# Reshaping an Antibody Interface, Swap by Swap

## The target and the starting design

The target was an anti-sigma factor antagonist from Micromonosporaceae, possibly one domain of a longer protein. Proteins of this class help control bacterial transcription by binding anti-sigma factors.

Target sequence: MAHFEARTSTTPGRIVVTLTGECDLAAQPELTGVLSAAVRAAPVVVVDVGGLRFLDSTGLHGLVTAHQEARASGRHLYAVNAAGPVATVLDITGIGNLLRPPADDPRLAG

The binder was an antibody Fv, a heavy and a light variable domain.

Starting design, heavy chain then light chain: VH: QVQLVQSGAEVKKPGASVKVSCETSGYASSIGGISWVRQAPGHGLEWMGWINARFGLINYAQKLQGRVTMTTDTSTSTAYMELRSLRSDDTAVYYCARPDYDGTGFAYWGQGTLVTVSS VL: DIQMTQSPSSVSASVGDRVTITCRASQGISDRLAWFQHKPGKAPKLLIYAGDNLQSGVPSRFSGSGSGTDFTLTISSLQPEDFATYYCQQSYSYPYTFGQGTRLEIK

Modelled complex:
Amino acid sequence: MAHFEARTSTTPGRIVVTLTGECDLAAQPELTGVLSAAVRAAPVVVVDVGGLRFLDSTGLHGLVTAHQEARASGRHLYAVNAAGPVATVLDITGIGNLLRPPADDPRLAG
Amino acid sequence: QVQLVQSGAEVKKPGASVKVSCETSGYASSIGGISWVRQAPGHGLEWMGWINARFGLINYAQKLQGRVTMTTDTSTSTAYMELRSLRSDDTAVYYCARPDYDGTGFAYWGQGTLVTVSS
Amino acid sequence: DIQMTQSPSSVSASVGDRVTITCRASQGISDRLAWFQHKPGKAPKLLIYAGDNLQSGVPSRFSGSGSGTDFTLTISSLQPEDFATYYCQQSYSYPYTFGQGTRLEIK
Repeated sequence: MAHFEARTSTTPGRIVVTLTGECDLAAQPELTGVLSAAVRAAPVVVVDVGGLRFLDSTGLHGLVTAHQEARASGRHLYAVNAAGPVATVLDITGIGNLLRPPADDPRLAG
Repeated sequence: QVQLVQSGAEVKKPGASVKVSCETSGYASSIGGISWVRQAPGHGLEWMGWINARFGLINYAQKLQGRVTMTTDTSTSTAYMELRSLRSDDTAVYYCARPDYDGTGFAYWGQGTLVTVSS
Repeated sequence: DIQMTQSPSSVSASVGDRVTITCRASQGISDRLAWFQHKPGKAPKLLIYAGDNLQSGVPSRFSGSGSGTDFTLTISSLQPEDFATYYCQQSYSYPYTFGQGTRLEIK
């Protein structure tokens, strides 16, 4: 049973990274590698966190770092589908707001 | 129990700076950010900014950009808000606030710090 | 910036009355809306978070509803201690703007 998995899929103009399991210190090498590669490969990266059961400070730093890398190169990284304890930690840290997709960004449509 | 205790009232001249402190006690502050809000006499509440130094996040209200700096000192569990180039319309009660661990609302507030800017 | 518009600006009501205050966002904010009560000389007090969740320790006569752009705070049976100014605040995107406030006076 996998503790953490990051899967990528590519659509025109964006990469979706789907995270499942528990995103903690053990997940850091895979999370960091996948997100950095995605940010370098597409103008928009959408991180689907709906499959995460757990997200700690290490995972939160990984998301912030990838967002900063994207912004430094004129690219975008967003998080979607947060629920339960993951949504709570994203809200109280302010990171959920940092990563919220714009409602009318055409690159996030469908 | 979470408590936010702010520094005492200050009187300043125009052009000066003020630095208000907000010390947190309790355990709910380990990952949560801190917001600063002010209220000038006769006016509503105004959000000034938010800081979460643990994650390197700082966001200021656009009208205050360039004049405000928010910092934290984790060793003392204290947040600071510095407002520079003070004007008479900066006279206000300044509050710090932070979210409850269980929700998105700002559940915990400091007692407020009156800053008076007068010549 | 997301502008938050409250209505009415002030209201006078009697003890026992039902009072409704509305808040409209200039764009969709999902359920990222909080209501605060503010009395002179005191810090603001959180009443409702995430649109309709009652904060711990807040009397059940307070309730919130709405999502998207239109939100409502209701006090079902006004009490003398409810004299205050009420603010909504969005936390959907920075800056976290407040409504202009609604002043509630008890007759």

Every structure and every effect on binding described here was computed, not measured, and may be mistaken. Antibody residues are numbered sequentially along each chain.

In the starting model, the antibody sat mostly on helical residues of the target, from Thr88 to Leu98, with Ser57, Leu60 and His61 to one side. Heavy Phe55 lay against Ser57, Leu60, His61, Thr93 and Ile95. Heavy Ile31 covered Val89, Ile92 and Thr93, and heavy Leu57 reached Ile95 and Leu98. The side chain of heavy Asn52 hydrogen-bonded to the backbone of target Thr93, while heavy Gly33 and target Ile92 bonded backbone to backbone. On the light chain, Arg32 formed a salt bridge with target Asp91, and Ser91, Tyr92, Tyr94 and Tyr96 gathered around target Asn97.

Each trial below made two swaps in the parent sequence, meaning the best design up to that point.

## Trial 1: heavy Phe55 to Tyr, light Ser93 to Thr

Tyrosine in place of heavy Phe55 changed the residue lying against Ser57, Leu60, His61, Thr93 and Ile95. Threonine in place of light Ser93 altered a residue that only grazed target Asn97. Predicted affinity fell, so the parent sequence stayed as it was. Tyr55 kept every neighbor but Ser57, and Thr93 still grazed Asn97. One possible reason is that tyrosine's added hydroxyl suited the greasy surface of Leu60 and Ile95 poorly.

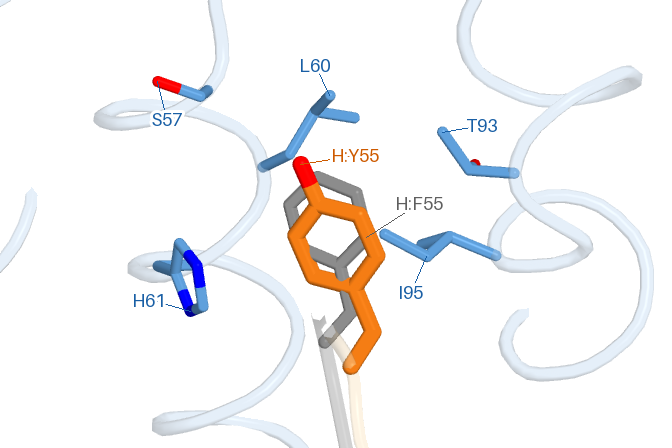
Tyrosine in place of heavy Phe55 near target Ser57, Leu60, His61, Thr93 and Ile95, with the old side chain gray, the new one orange and the target's residues blue. The close-ups each come from a single predicted structure, whose polar contacts are dashed; the text follows the consensus of the predictions, so the two can differ.

## Trial 2: heavy Gly103 to Ser, light Tyr96 to Trp

Serine replaced heavy Gly103, which lightly touched target Ile92. Tryptophan replaced light Tyr96, which both hydrogen-bonded to target Asn97 and lay against it. This pair was more likely to bind, by the model, and both swaps passed into the parent sequence. The listed contacts were unchanged in kind: Ser103 still brushed Ile92, and Trp96 kept both interactions with Asn97. Tryptophan's larger aromatic surface may have helped, but the pair was never split.

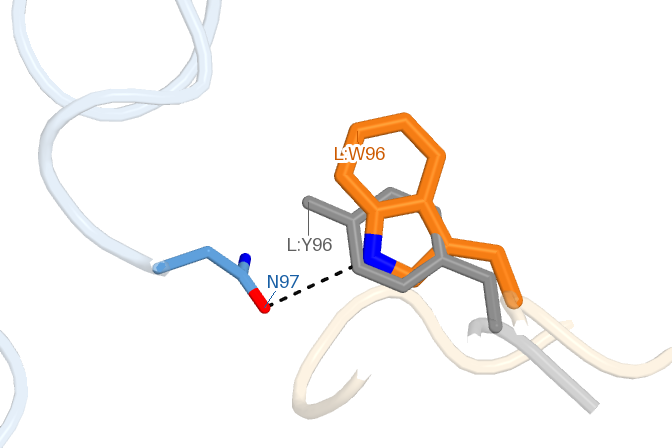
Tryptophan in place of light Tyr96, beside target Asn97.

## Trial 3: heavy Asn52 to Asp, light Ser93 to Leu

Aspartate took the place of heavy Asn52, whose side chain hydrogen-bonded to the backbone of target Thr93. Leucine took the place of light Ser93, whose own backbone now hydrogen-bonded to target Asn97. The predicted effect was strongly negative, and the parent sequence was kept. The model gave no trustworthy placement for the variant, so its contacts cannot be read. Aspartate's negative charge, where a neutral amide had been, is a plausible cause.

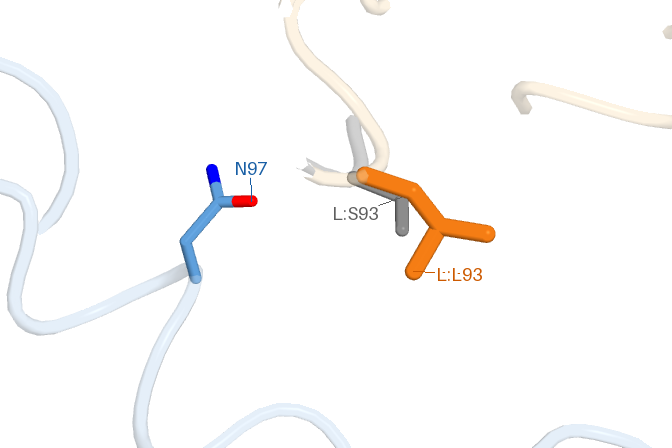
Leucine in place of light Ser93, laid onto the earlier design's pose, near target Asn97.

## Trial 4: heavy Ser29 to Val, heavy Phe55 to Leu

Valine replaced heavy Ser29, which made slight contact with target Ile92. Leucine replaced heavy Phe55, still set against Ser57, Leu60, His61, Thr93 and Ile95. The variant was much less likely to bind, by the model, and the parent sequence did not change. Again, no reliable pose emerged. Leucine is greasy but lacks an aromatic ring, which may be what this spot missed.

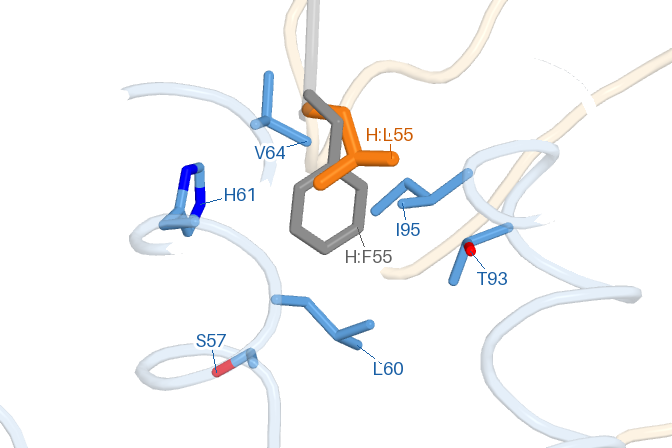
Leucine in place of heavy Phe55, laid onto the earlier design's pose, near target Ser57, Leu60, His61, Val64, Thr93 and Ile95.

## Trial 5: heavy Ile31 to Ala, heavy Gly32 to Trp

Alanine stood in for heavy Ile31, which covered target Val89, Ile92 and Thr93. Next to it, tryptophan stood in for Gly32, which skimmed Ile92. Predicted affinity fell sharply, leaving the parent sequence in place. The model was too unsure of the complex for contacts to be compared. The pair removed greasy bulk at one position and added a very large side chain at the next; either change could have been responsible.

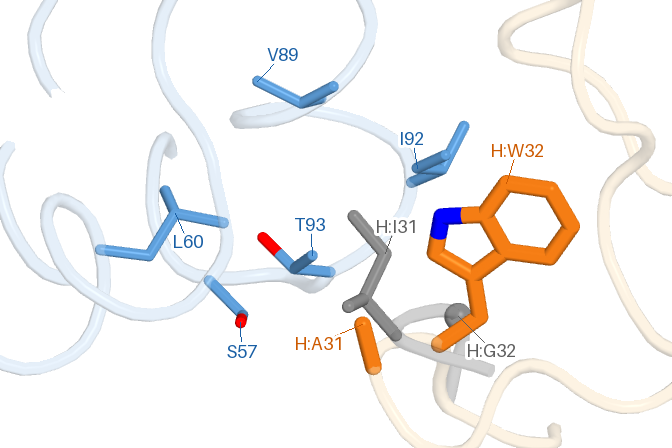
Alanine in place of heavy Ile31 and tryptophan in place of heavy Gly32, near target Ser57, Leu60, Val89, Ile92 and Thr93.

## Trial 6: heavy Ser29 to Gln, light Ser91 to Gly

Glutamine replaced heavy Ser29, a marginal neighbor of target Ile92. Glycine replaced light Ser91, whose backbone hydrogen-bonded to target Asn97. The predicted effect was negative, and neither swap was kept. Neither new residue held a lasting contact. Heavy Trp50 gained Thr93 and the backbone of light Tyr92 gained a hydrogen bond to Asn97, but heavy Arg54 lost its hydrogen bond to Ser57, and light Trp96 lost both its interactions with Asn97. That weaker hold on Asn97 may explain the drop.

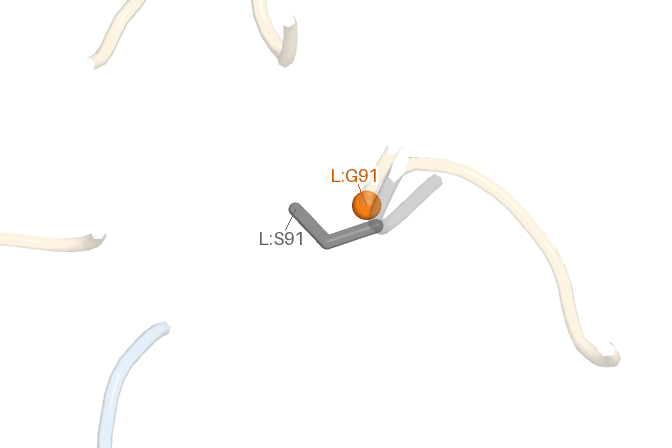
Glycine in place of light Ser91, with no target residue close enough to be drawn.

## Trial 7: heavy Arg54 to Ala, light Ser91 to Tyr

Alanine replaced heavy Arg54, which hydrogen-bonded to target Ser57, and tyrosine replaced light Ser91, with its backbone bond to target Asn97. Predicted affinity was essentially unchanged, and the parent sequence stood. Tyr91 kept the backbone bond. Ala54 lost the one to Ser57 but made a backbone hydrogen bond to His61, while heavy Leu57 came away from Gly94. The new bond may have offset the lost one.

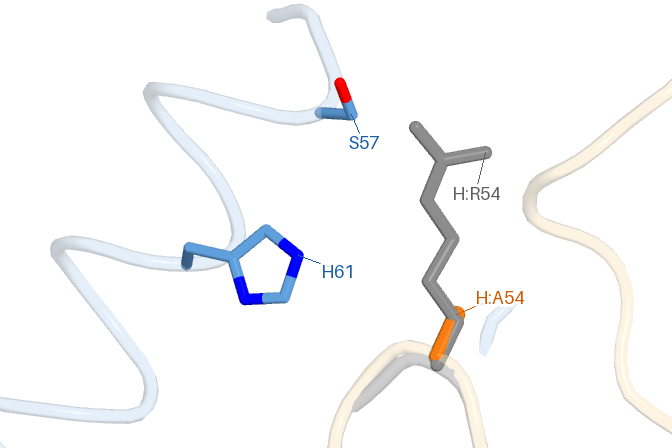
Alanine in place of heavy Arg54, near target Ser57 and His61.

## Trial 8: heavy Asn52 to Gln, heavy Phe55 to Asn

Glutamine replaced heavy Asn52, the side-chain partner of target Thr93's backbone. Asparagine replaced heavy Phe55 on its patch of Ser57, Leu60, His61, Thr93 and Ile95. By the model, binding became far less likely, and the parent sequence was retained. No dependable pose was found. Asparagine put a small polar group where a large greasy ring had been, a likely handicap, though the longer glutamine may also have contributed.

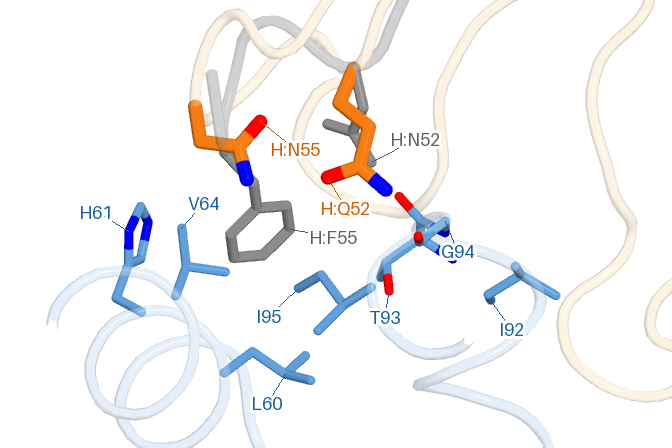
Asparagine in place of heavy Phe55 and glutamine in place of heavy Asn52, laid onto the earlier design's pose, near target Leu60, His61, Val64, Ile92, Thr93, Gly94 and Ile95.

## Trial 9: heavy Ile31 to Leu, heavy Phe55 to Tyr

Leucine replaced heavy Ile31, which rested on target Val89, Ile92 and Thr93, and tyrosine replaced heavy Phe55, with its five neighbors from Ser57 to Ile95. Predicted affinity dropped steeply, and the parent sequence carried on. Leu31 lost Ile92, Tyr55 lost Ser57, and heavy Trp50 gained Thr93. These modest changes do not account for so large a fall.

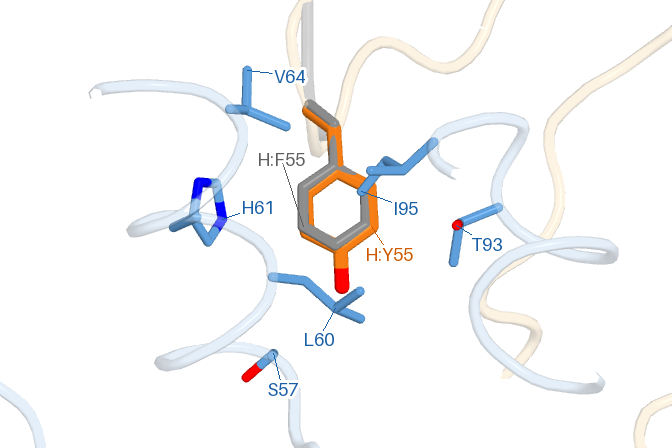
Tyrosine in place of heavy Phe55, near target Ser57, Leu60, His61, Val64, Thr93 and Ile95.

## Trial 10: heavy Asp102 to Thr, light Tyr94 to Phe

Threonine replaced heavy Asp102, which had no lasting contact with the target. Phenylalanine replaced light Tyr94, which lay against target Asn97. The predicted effect was positive, and both swaps joined the parent sequence. Thr102 now brushed Thr88, and Phe94 stayed against Asn97. Heavy Trp50 exchanged Ile92 for Thr93, while Arg54 and Phe55 both let go of Ser57. The contacts do not show which swap helped, or why.

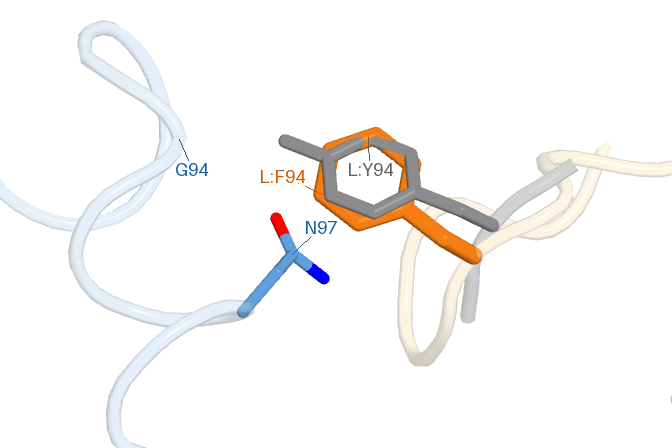
Phenylalanine in place of light Tyr94, near target Gly94 and Asn97.

## Trial 11: heavy Phe55 to Leu, heavy Asp100 to Glu

Leucine replaced heavy Phe55, which now touched target Leu60, His61, Thr93 and Ile95. Glutamate replaced heavy Asp100, which came just within reach of Ile92. The model judged this variant much less likely to bind, so the parent sequence held. Its placement was too uncertain to interpret. Loss of the aromatic ring is again a reasonable suspect, with glutamate's share unknown.

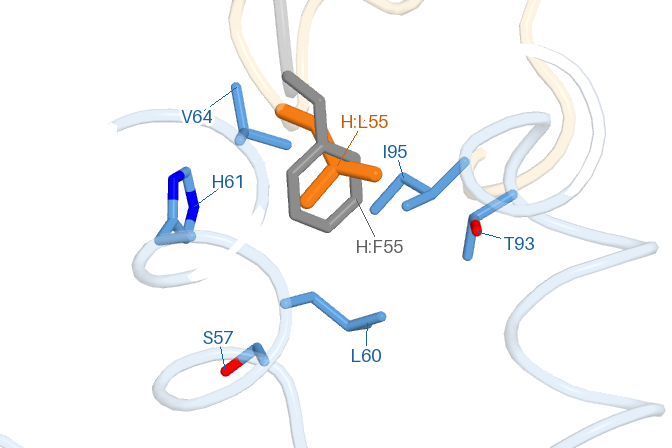
Leucine in place of heavy Phe55, near target Ser57, Leu60, His61, Val64, Thr93 and Ile95.

## Trial 12: heavy Asn52 to His, heavy Thr104 to Ile

Histidine replaced heavy Asn52, still hydrogen-bonded through its side chain to the backbone of target Thr93. Isoleucine replaced heavy Thr104, which sat against target Thr88 and Asp91. A large fall in predicted affinity followed, and the parent sequence was unaltered. The complex could not be modelled with confidence. Histidine's bulkier ring may not have fitted asparagine's place, and greasy isoleucine beside charged Asp91 was another possible fault.

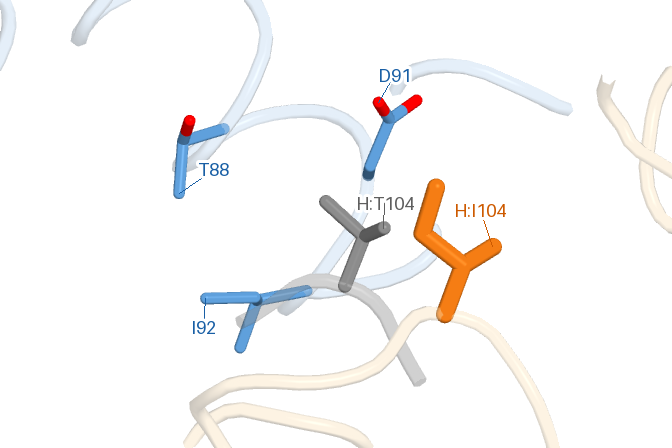
Isoleucine in place of heavy Thr104, near target Thr88, Asp91 and Ile92.

## Trial 13: heavy Tyr101 to Asn, light Arg32 to Lys

Asparagine replaced heavy Tyr101, which had slight contact with target Thr88 and Ile92. Lysine replaced light Arg32, which formed a salt bridge with target Asp91 despite the like charge of target Arg100 nearby. Predicted affinity rose, and both swaps entered the parent sequence. Asn101 kept its light touch. Lys32 kept the salt bridge and also lay against Asp91, with Arg100 still close. That fuller contact with an opposite charge may have helped, though Asn101 cannot be ruled out.

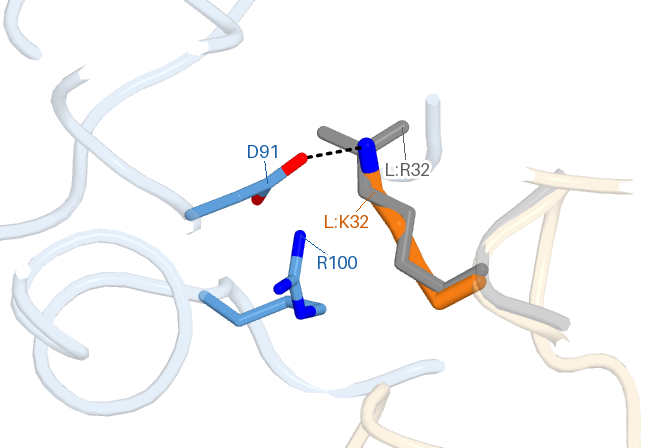
Lysine in place of light Arg32, near target Asp91 and Arg100.

## Trial 14: heavy Asp100 to Ser, heavy Thr104 to Gly

Serine replaced heavy Asp100, at the margin of target Ile92, and glycine replaced heavy Thr104, which rested on target Thr88 and Asp91. The model saw no real difference in binding, and the parent sequence remained. Ser100 still skimmed Ile92, while Gly104 made only faint contact with Asp91 and Ile92. The contacts trimmed away here were probably minor ones.

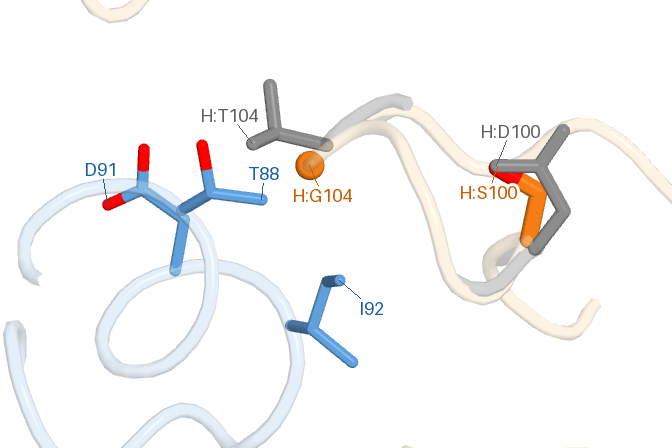
Glycine in place of heavy Thr104 and serine in place of heavy Asp100, near target Thr88, Asp91 and Ile92.

## Trial 15: heavy Phe55 to Met, heavy Leu57 to Met

Methionine went in at two heavy positions: Phe55, against target Leu60, His61, Thr93 and Ile95, and Leu57, against target Leu98. The predicted effect was strongly negative, and the parent sequence was preserved. No pose was firm enough to compare. Methionine is greasy but flexible and not aromatic, which may have made it a poor stand-in for phenylalanine.

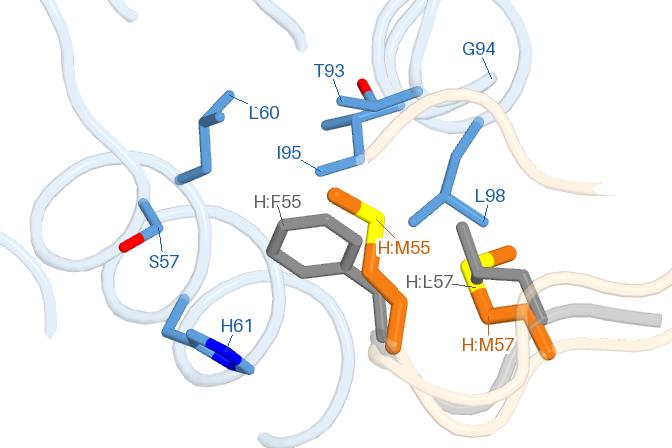
Methionine in place of heavy Phe55 and heavy Leu57, laid onto the earlier design's pose, near target Ser57, Leu60, His61, Thr93, Gly94, Ile95 and Leu98.

## Trial 16: heavy Ile31 to Leu, heavy Gly32 to Pro

Leucine replaced heavy Ile31, which lay on target Val89 and Thr93, and proline replaced heavy Gly32, a light neighbor of Ile92. Predicted affinity held level, so the parent sequence was not replaced. Leu31 moved to Ser57, and Pro32 settled against Ile92. Heavy Arg54 and Phe55 regained Ser57, Leu57 gained Val64, and Trp50 lost Thr93. Gains and losses may simply have balanced.

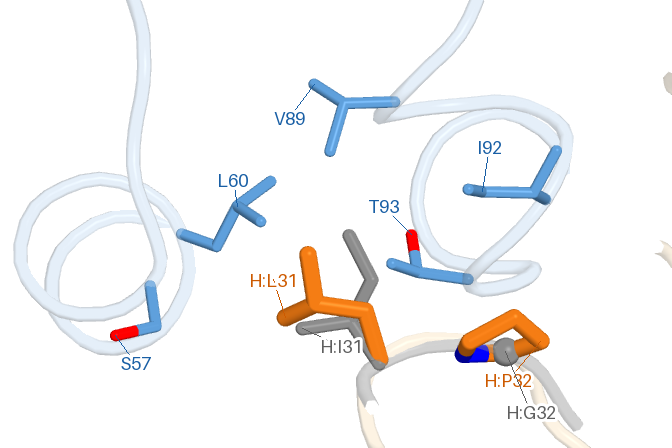
Leucine in place of heavy Ile31 and proline in place of heavy Gly32, near target Ser57, Leu60, Val89, Ile92 and Thr93.

## Trial 17: heavy Ile31 to Thr, heavy Leu57 to Val

Threonine replaced heavy Ile31 on target Val89 and Thr93, and valine replaced heavy Leu57 on target Leu98. The variant was less likely to bind, by the model, and the parent sequence stayed. Thr31 had only slight contact with Ile92 and Thr93, though Val57 kept Leu98. The backbone of heavy Gly56 gained a hydrogen bond to Gln68, but Trp50 lost Thr93, Pro99 lost Ile92 and Thr104 lost Thr88. Both swaps trimmed greasy bulk, which may have loosened the fit.

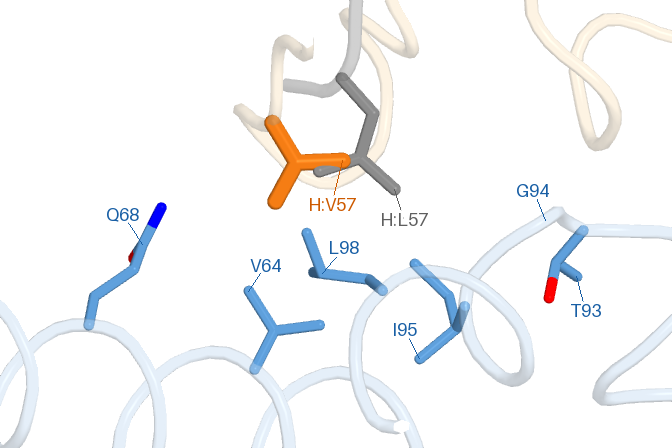
Valine in place of heavy Leu57, near target Val64, Gln68, Thr93, Gly94, Ile95 and Leu98.

## Trial 18: heavy Asn52 to Gly, light Tyr92 to Leu

Glycine replaced heavy Asn52, removing the side chain bonded to the backbone of target Thr93. Leucine replaced light Tyr92, which lay against target Arg100 and bonded to it through its backbone. Predicted affinity fell steeply, and the parent sequence was left intact. Leu92 kept both interactions with Arg100. Gly52 had no steady contact, and heavy Phe55 came away from Thr93. The missing side-chain hydrogen bond is the likelier cause, though the swaps were not separated.

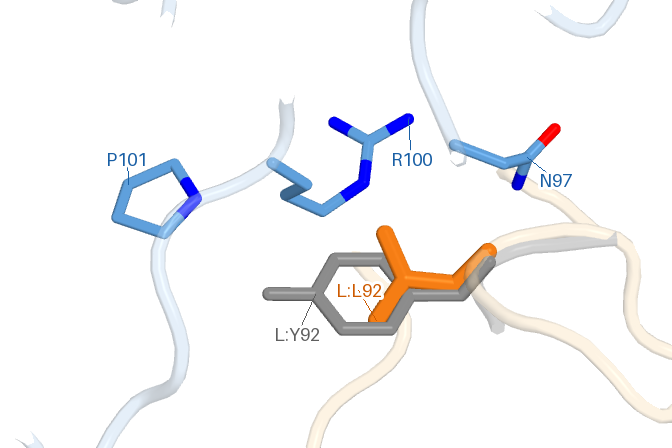
Leucine in place of light Tyr92, near target Asn97, Arg100 and Pro101.

## The final design

The best design overall was the parent sequence that emerged from Trial 13. It carried heavy Asn101, Thr102 and Ser103, and light Lys32, Phe94 and Trp96. The model rated it far more likely to bind than the starting design, with a confidently predicted interface.

Final design, heavy chain then light chain: VH: QVQLVQSGAEVKKPGASVKVSCETSGYASSIGGISWVRQAPGHGLEWMGWINARFGLINYAQKLQGRVTMTTDTSTSTAYMELRSLRSDDTAVYYCARPDNTSTGFAYWGQGTLVTVSS VL: DIQMTQSPSSVSASVGDRVTITCRASQGISDKLAWFQHKPGKAPKLLIYAGDNLQSGVPSRFSGSGSGTDFTLTISSLQPEDFATYYCQQSYSFPWTFGQGTRLEIK

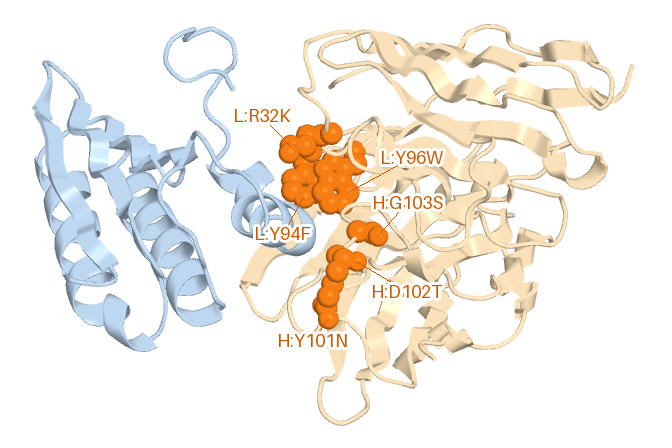
The whole final complex, with the target pale blue, the binder pale orange, and the side chains that differ from the start shown as orange spheres.

## What this target wants from a binder

The predictions favor a large, greasy aromatic at heavy 55, against Leu60, His61, Thr93 and Ile95. Tyrosine, leucine, asparagine and methionine all came with losses there, though always beside a second swap. Contact with Ser57 seemed dispensable, since it was lost in a trial that improved.

Heavy 52 favored asparagine, whose side chain bonded to the backbone of Thr93. Aspartate, glutamine, histidine and glycine all appeared in pairs that fell far, so charge, extra size and an absent side chain all look risky.

Around these two, greasy side chains suited heavy 31 and 57. Leucine at 31 was tolerated beside Pro32 but not beside Tyr55, while alanine and threonine appeared only in losing pairs. At 57, so did methionine and valine.

On the light chain, the predictions favored a positive charge at 32, facing Asp91, and aromatics at 94 and 96, against Asn97. Lysine, phenylalanine and tryptophan each arrived in an improving pair, so their separate shares are unknown. Light 91 tolerated tyrosine, which kept its backbone bond to Asn97, whereas glycine came with a loss.

The edges were more forgiving. Alanine at heavy 54, and serine at 100 together with glycine at 104, left the prediction about level. The safest course, by these predictions, is to protect heavy Phe55 and Asn52, keep greasy bulk beside them, and explore change at the margins.